Editing a nanobody against the UPF0235 protein Thena_0803

The starting design is a 124-residue nanobody, and it sits against the N-terminal strand and C-terminal helix of its target, the bacterial UPF0235 protein Thena_0803. All structures and binding effects here are computed, not measured.

Target sequence: MDYKIELKVTPNAKKESIEIKDGKIYCKVSAPPEDGKANRRVIELISEFFDCKRKDVEIFSGEKSKNKILLIKSENIFKKIKGWEQ

Starting nanobody: QVQLVESGGGLVQAGGSLKVSCAASGRTISDYNMAWFRQAPGKEREFVSGILWGLLTAYADSVKGRFTISRDNTKNTVSLQMDSLKPEDTAVYYCAATGPDLDDPLLPEDWKYWGQGTQVTVSS

A model of the two together, with the target as the first chain:
């Protein structure tokens, strides 16, 4: 199964974080937005948060936007989302 | 406690498109896991696509890249846009809902509420 999640990215943040509110994931990264730096850091944080491989996380749309859709090819995201709601 | 009614099924030629919709009443869909299942004659009911925990959209491998699930909380509806249809997509399409303690979205028995289904027929 393929999974898609919506994401709002804040680059140049002082503290990195992942927060889930109102059915949306808010991701703060310290990396700047230029040259794909923020995008690479987003993939790292999301893969770590959902305990999946970086290869299994792709930007599906919004590569140059703070509003992104990620494509995730790992069943771990389903289990992590379920467990996170506990 | 939630009631589901599918619509939009019909006959379409291979390569065509069709949109099926599920209207929910009694409760808001934002409180539920929502999915589309389908059942072809002589086969078991199978998961097609879902919106899980208001966050995650999931697609079966057989439909990925061709189908798009969406919801409209204002109209309390869930829809499935089906593009590049194949004869293998011929089935009764069911809307399903269940509460937040869903264990396995692929298992029909984990889904508590079901619509009556809408027939989709894809001819070559």
């Amino acid at each position: 199964m393929d999974y898609k999640i919506e994401l709002k990215v804040t680059p140049n943040a002082k503290k990195e974080s992942i927060e889930i509110k109102d059915g949306k994931i808010y991701c703060k990264v310290s990396a700047p937005p230029e040259d794909g730096k923020a995008n690479r850091r987003v993939i790292e944080l999301i893969s770590e948060f959902f305990d999946c491989k970086r290869k299994d996380v792709e930007i599906f749309s919004g590569e140059k936007s703070k509003n992104k859709i990620l494509l995730i090819k790992s069943e771990n995201i389903f289990k992590k989302i379920k467990g996170w709601e506990q | 406690q939630v009631q589901l009614v599918e619509s939009g099924g019909g006959l379409v030629q291979a390569g065509g498109s069709l949109k099926v919709s599920c209207a929910a009443s009694g409760r808001t869909i934002s409180d539920y896991n929502m999915a589309w299942f389908r059942q072809a004659p002589g086969k078991e009911r199978e998961f097609v696509s879902g919106i899980l925990w208001g966050l995650l959209t999931a697609y079966a491998d057989s439909v990925k890249g061709r189908f798009t699930i969406s919801r409209d909380n204002t109209k309390n509806t869930v829809s499935l846009q089906m593009d590049s249809l194949k004869p293998e997509d011929t089935a009764v399409y069911y809307c399903a809902a269940t509460g937040p303690d869903l264990d396995d979205p692929l298992l029909p028995e984990d889904w508590k509420y079901w619509g009556q289904g809408t027939q989709v027929t894809v001819s070559s």

Residues are numbered sequentially along each chain, without an antibody numbering scheme. The binder's CDR2 runs alongside the target's first strand, with Thr57 and Tyr59 making backbone hydrogen bonds to the target's Lys4 and Asp2. From the same loop, Leu52, Trp53, Leu55 and Leu56 cover a largely hydrophobic patch that includes the target's Tyr3, Ile77, Phe78 and Ile81. In CDR3, Pro105 touches the target's Phe78 and Asp103 forms a salt bridge with its Lys82. The binder's Phe47, Asp61 and Leu106 gather around the target's Met1.

Step 1. As far as predicted binding goes, W53Y together with L107V is highly beneficial, and the pair becomes the running best. In CDR2, Tyr53 covers the same helix residues as the tryptophan did, the target's Phe78, Ile81, Lys82 and Glu85, but gives up the hydrogen bond to Glu85. CDR3 position 107 makes no lasting contact as either leucine or valine. Elsewhere, the binder's Leu102 now reaches the target's Phe78 and Lys82, and its Tyr59 meets Lys4. The smaller side chains may let the loops settle closer, though the gain cannot be assigned to either edit.

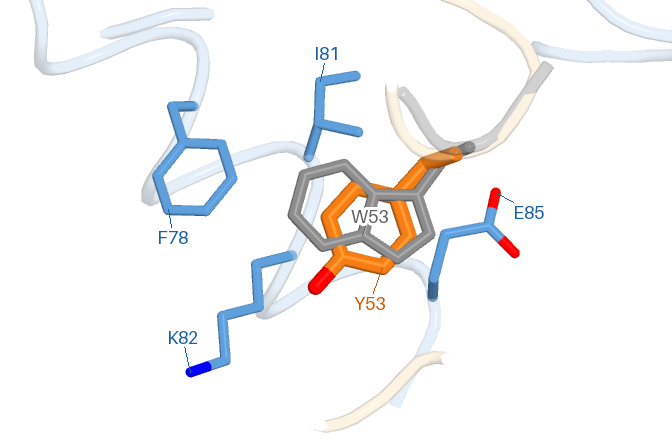
W53Y beside the target's Phe78, Ile81, Lys82 and Glu85, with the old side chain in gray, the new one in orange and target residues in blue. Here and below, any dashes link polar atoms that lie close in one sampled model; a bond that most other predictions lack is treated as absent in the text.

Step 2. L52Y makes the binder a poorer predicted partner for the target, so Leu52 stays. Both side chains at this CDR2 position touch the target's Phe78, so the larger ring finds nothing new, while the binder's Leu56 loses the target's Ile81. Tyrosine may crowd a cluster that leucine already fills well.

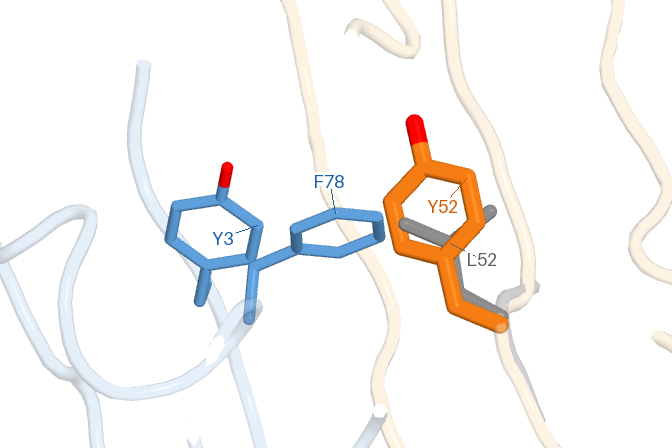
L52Y with the target's Tyr3 and Phe78.

Step 3. Set against the running best, the P105M variant shows superior modelled binding and takes its place. Proline at this CDR3 position touches only the target's Phe78, whereas methionine also reaches Met1 and Tyr3. A long, flexible, nonpolar side chain plausibly suits this spot between strand and helix. The binder's Asp103 also gains a backbone hydrogen bond to the target's Lys82, though Leu102 slips off Phe78.

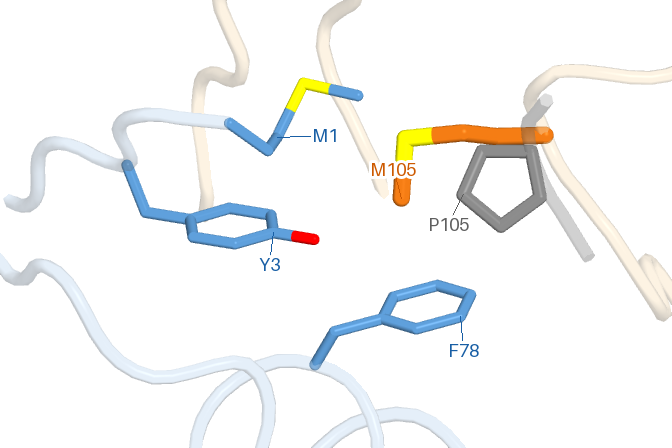
P105M with the target's Met1, Tyr3 and Phe78.

Step 4. Per the model, L56N with A58M probably lowers affinity sharply, and neither edit is kept. In the running best, CDR2's Leu56 nestles among the target's Tyr3, Ile77, Phe78 and Ile81, and Ala58 lies against Met1 and Tyr3. The variant cannot be placed reliably, so its contacts are unknown. A polar amide in a greasy pocket could be costly, as could extra bulk beside the paired strands.

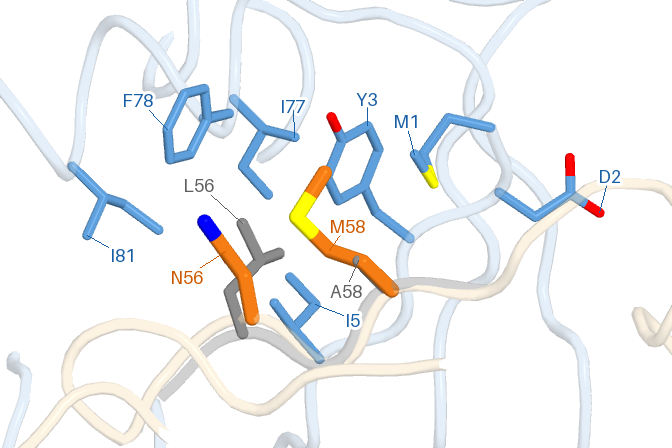
L56N and A58M laid onto the earlier design's pose, with the target's Met1, Asp2, Tyr3, Ile5, Ile77, Phe78 and Ile81.

Step 5. For the Y53I variant, predicted binding deteriorates badly, and Tyr53 remains. The tyrosine lies along the target's helix from Phe78 to Glu85, but with isoleucine the model finds no dependable arrangement of the complex. Hydrophobicity alone is apparently not enough here. Isoleucine is shorter and branches next to the backbone, which may suit neither the loop nor the helix surface.

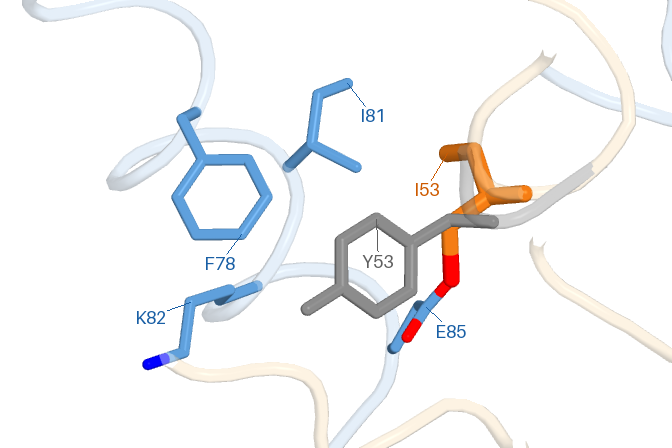
Y53I with the target's Phe78, Ile81, Lys82 and Glu85.

Step 6. L56W combined with D103Y is strongly detrimental to computed binding, and both are dropped. The edits replace the leucine in the target's hydrophobic pocket and the CDR3 aspartate that pairs with the target's Lys82. Again the docking is too uncertain to read. Tryptophan may be too large for the pocket, and tyrosine cannot form the salt bridge, but this step does not separate the two effects.

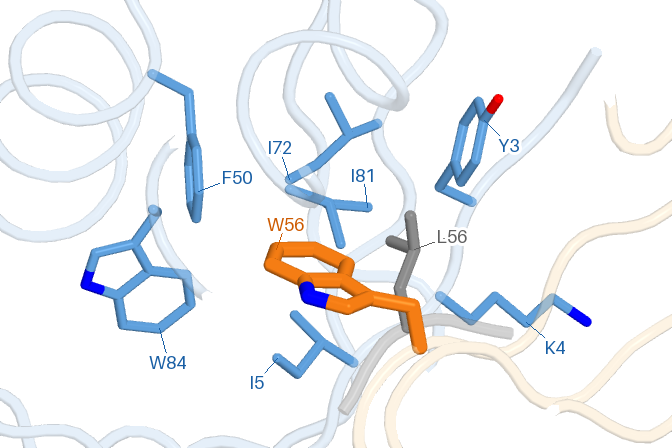
L56W among the target's Tyr3, Lys4, Ile5, Phe50, Ile72, Ile81 and Trp84.

Step 7. With A58R and L106Y, the binder is expected to bind far worse, so the running best stands. Arg58 keeps alanine's contacts with the target's Met1 and Tyr3, and adds a hydrogen bond to Tyr3 and a salt bridge to Glu75. However, Tyr106 in CDR3 gives up leucine's contact with Met1, as does the framework's Phe47, and the binder's Tyr59 loses its backbone bond to the target's Asp2. The new polar contacts seem a poor trade for a loosened hold on the N-terminus.

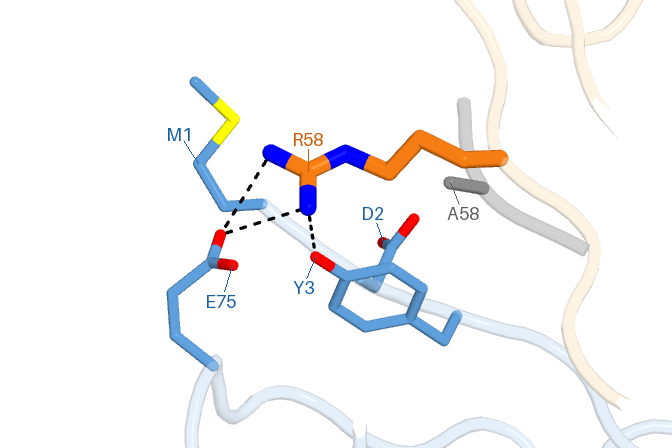
A58R with the target's Met1, Asp2, Tyr3 and Glu75.

Step 8. The M105H variant proves far inferior to the running best in predicted binding and is set aside. Histidine retains the target's Phe78 but loses Met1 and Tyr3, and the binder's Leu55 comes away from the target's Ile25. Proline also reached only Phe78, so lost reach is probably not the whole explanation. A polar ring may sit badly in these nonpolar surroundings.

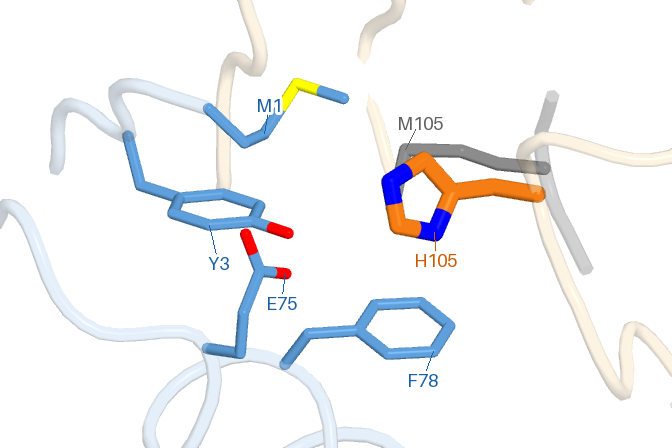
M105H with the target's Met1, Tyr3, Glu75 and Phe78.

Step 9. According to the model, T57Q probably boosts affinity, and it joins the running best. This CDR2 position keeps its backbone pairing with the target's Lys4. Threonine's additional hydrogen bond to the Lys4 backbone disappears, as does the contact between the binder's Ala58 and the target's Met1, but glutamine now lies against Lys4. Its length and polar tip seem well matched to the strand's charged face.

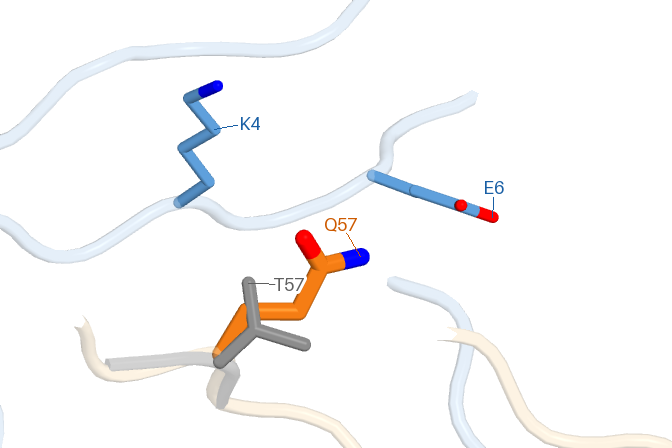
T57Q with the target's Lys4 and Glu6.

Step 10. For the variant carrying Y53W and A58L, binding probably weakens, and neither edit goes forward. Trp53 touches the same helix residues as tyrosine. Leu58 adds the target's Met1 to alanine's Tyr3 contact, and Gln57 gains a hydrogen bond to the target's Glu6. Yet the binder's Phe47 and Asp61 both lose Met1, and Tyr59 loses its backbone bond to Asp2. The resemblance to step 7 suggests that bulk at 58 pries the N-terminus away, although the tryptophan may contribute too.

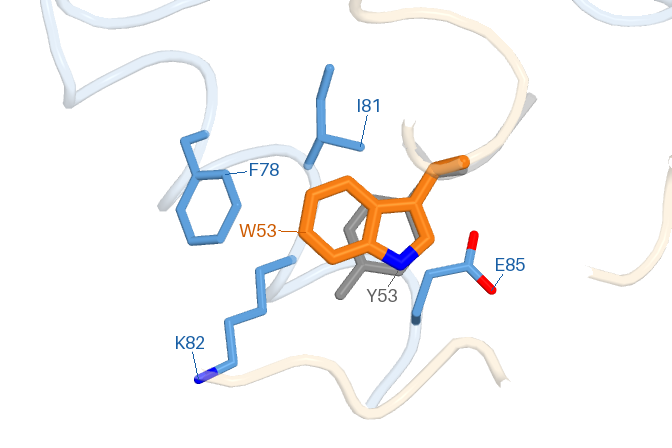
Y53W with the target's Phe78, Ile81, Lys82 and Glu85.

Step 11. In terms of predicted binding, L56V is detrimental, and the leucine is retained. Valine still touches the target's Tyr3, Ile77 and Phe78, but exchanges Ile81 for Ile5. The binder's Leu55 shifts from the target's Ile25 to Ile5, and Asp103 loses both its salt bridge and its backbone bond to Lys82. The shorter side chain appears to favor the strand at the expense of the helix.

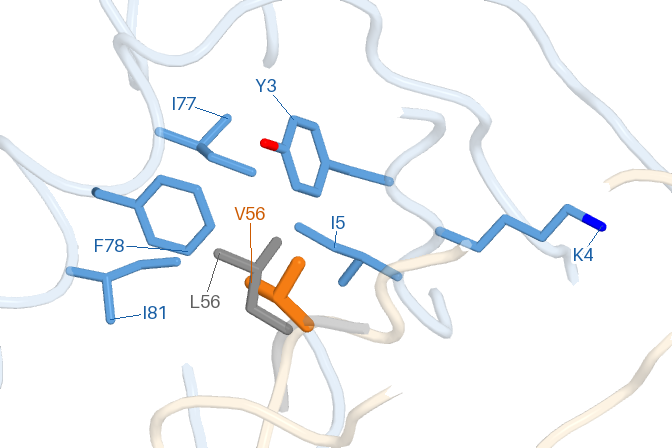
L56V with the target's Tyr3, Lys4, Ile5, Ile77, Phe78 and Ile81.

Step 12. L55D makes the design bind worse in the model, leaving the running best unchanged. Leucine at this CDR2 position rests against the target's Gly23, Ile25 and Ile81. Aspartate trades those contacts for a salt bridge to Lys24 and a backbone bond to Asp22, while coming near the like-charged Glu6. The binder's Leu56 also loses the target's Phe78. Charge repulsion and lost hydrophobic cover probably outweigh the new bonds.

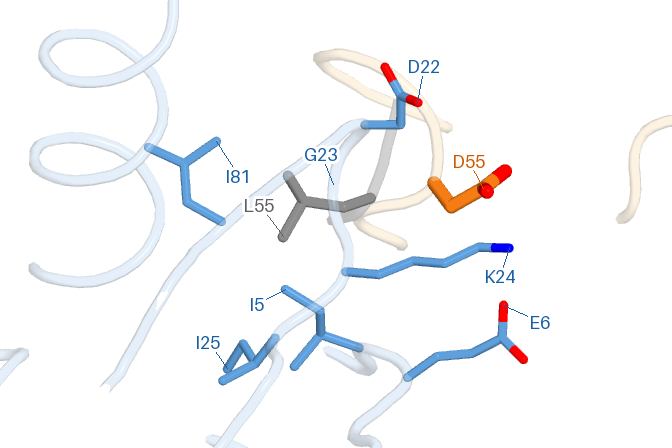
L55D with the target's Ile5, Glu6, Asp22, Gly23, Lys24, Ile25 and Ile81.

Step 13. The variant with L102N and D103Y is about level with the running best in computed binding and is not adopted. In CDR3, Leu102 only grazes the target's Lys82 and Gln86, and asparagine makes no consistent contact. Tyr103 loses the salt bridge to Lys82 but keeps the backbone bond, while the binder's Leu55 loses the target's Ile25 and Ile81. The salt bridge thus looks dispensable in this setting, which points toward L56W as the larger problem in step 6.

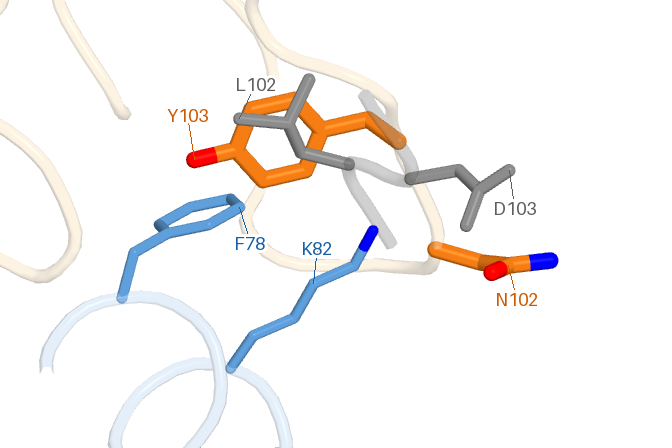
D103Y and L102N with the target's Phe78 and Lys82.

Step 14. Per the model, the reversion M105P probably leaves affinity about the same, and Met105 stays. Methionine here touches the target's Tyr3 and Phe78, and proline only Phe78. The advantage from step 3 does not reappear, perhaps because methionine is not reaching the target's Met1 in this design, which now carries Gln57. Its benefit is best treated as dependent on context.

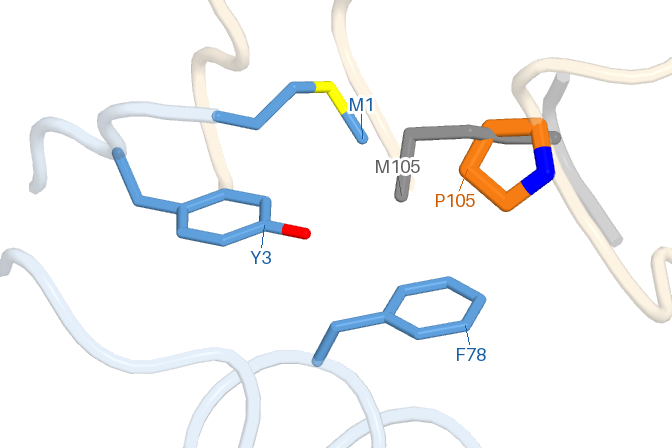
M105P with the target's Met1, Tyr3 and Phe78.

Step 15. With L55I and Y59F, predicted binding improves, and the pair becomes the running best. Ile55 keeps the target's Gly23, Ile25 and Ile81 and adds Ile20. Phe59 preserves the backbone bond to Asp2 and the contact with Lys4, so neither needs the tyrosine hydroxyl. The binder's Gln57 also gains a hydrogen bond to the target's Glu6. Fuller hydrophobic packing at 55 is a plausible cause, but neither edit is tested alone.

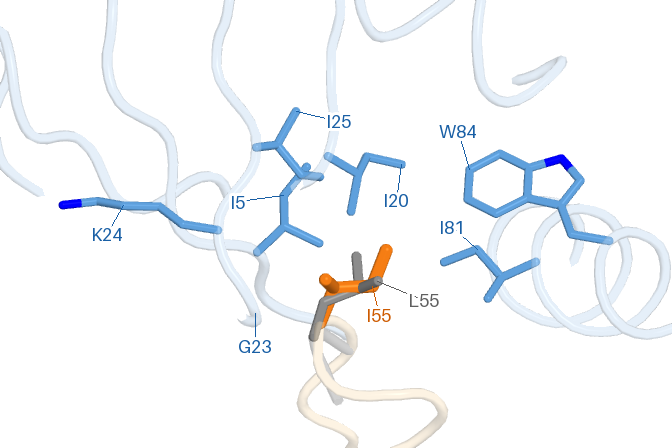
L55I with the target's Ile5, Ile20, Gly23, Lys24, Ile25, Ile81 and Trp84.

Step 16. As far as modelled binding goes, Y53K with G54S is roughly neutral, and the running best is kept. Lys53 holds on to the target's Ile81, gives up Phe78, Lys82 and Glu85, and hydrogen bonds to the backbone of Trp84. Ser54, like the glycine before it, only brushes the target's Gly23. A ring at 53 is therefore not essential, at least beside serine. Lysine's long chain may reach the helix in a way that isoleucine cannot.

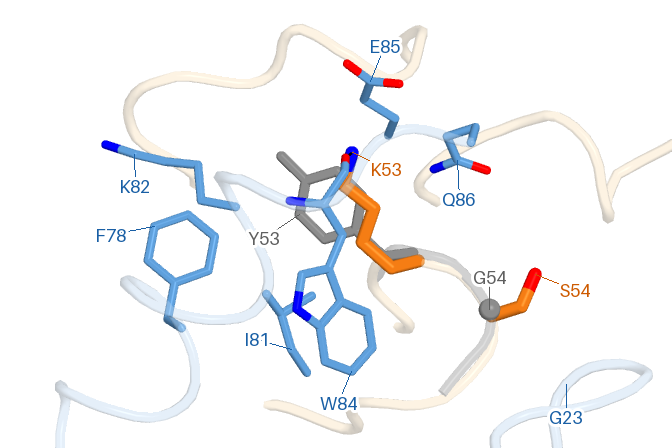
Y53K and G54S with the target's Gly23, Phe78, Ile81, Lys82, Trp84, Glu85 and Gln86.

The best design overall is the one from step 15, carrying W53Y, L55I, T57Q, Y59F, P105M and L107V. It is predicted to bind far better than the start, with a confidently modelled interface.

Final nanobody: QVQLVESGGGLVQAGGSLKVSCAASGRTISDYNMAWFRQAPGKEREFVSGILYGILQAFADSVKGRFTISRDNTKNTVSLQMDSLKPEDTAVYYCAATGPDLDDMLVPEDWKYWGQGTQVTVSS

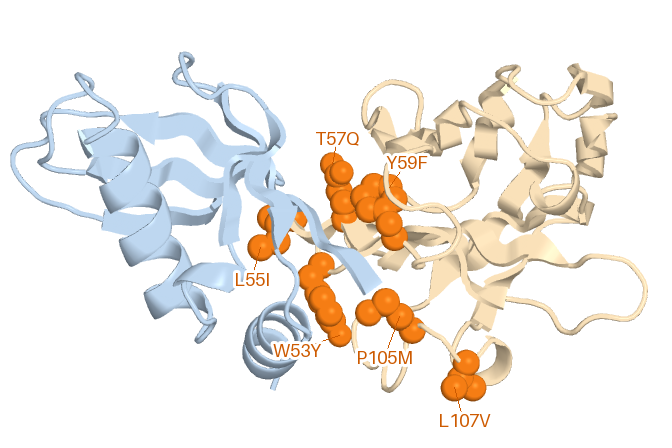
The whole final complex, with the target in pale blue, the binder in pale orange and the side chains that differ from the start as orange spheres.

What this target wants, according to the predictions, is a CDR2 that pairs with its first strand while covering the hydrophobic surface beside it. The pairing runs from binder positions 57 and 59 to the target's Lys4 and Asp2, with glutamine favored at 57 and an aromatic ring serving at 59. The cover comes from medium-sized aliphatic side chains: leucine at 52 against the target's Phe78, isoleucine or leucine at 55 near Ile25 and Ile81, and leucine at 56 between Tyr3 and the helix. Position 53 needs reach along that helix, which tyrosine supplies and lysine may match. Position 105 favors a nonpolar methionine or proline, while 102 and 103 look more forgiving.

The predictions argue against tyrosine at 52, isoleucine at 53, a negative charge at 55, a shorter side chain at 56 and histidine at 105. From paired edits only, they also disfavor a polar or very large residue at 56, and favor keeping Ala58 small and Leu106 against the target's Met1. New salt bridges do not appear to pay here when they cost hydrophobic packing or strand pairing.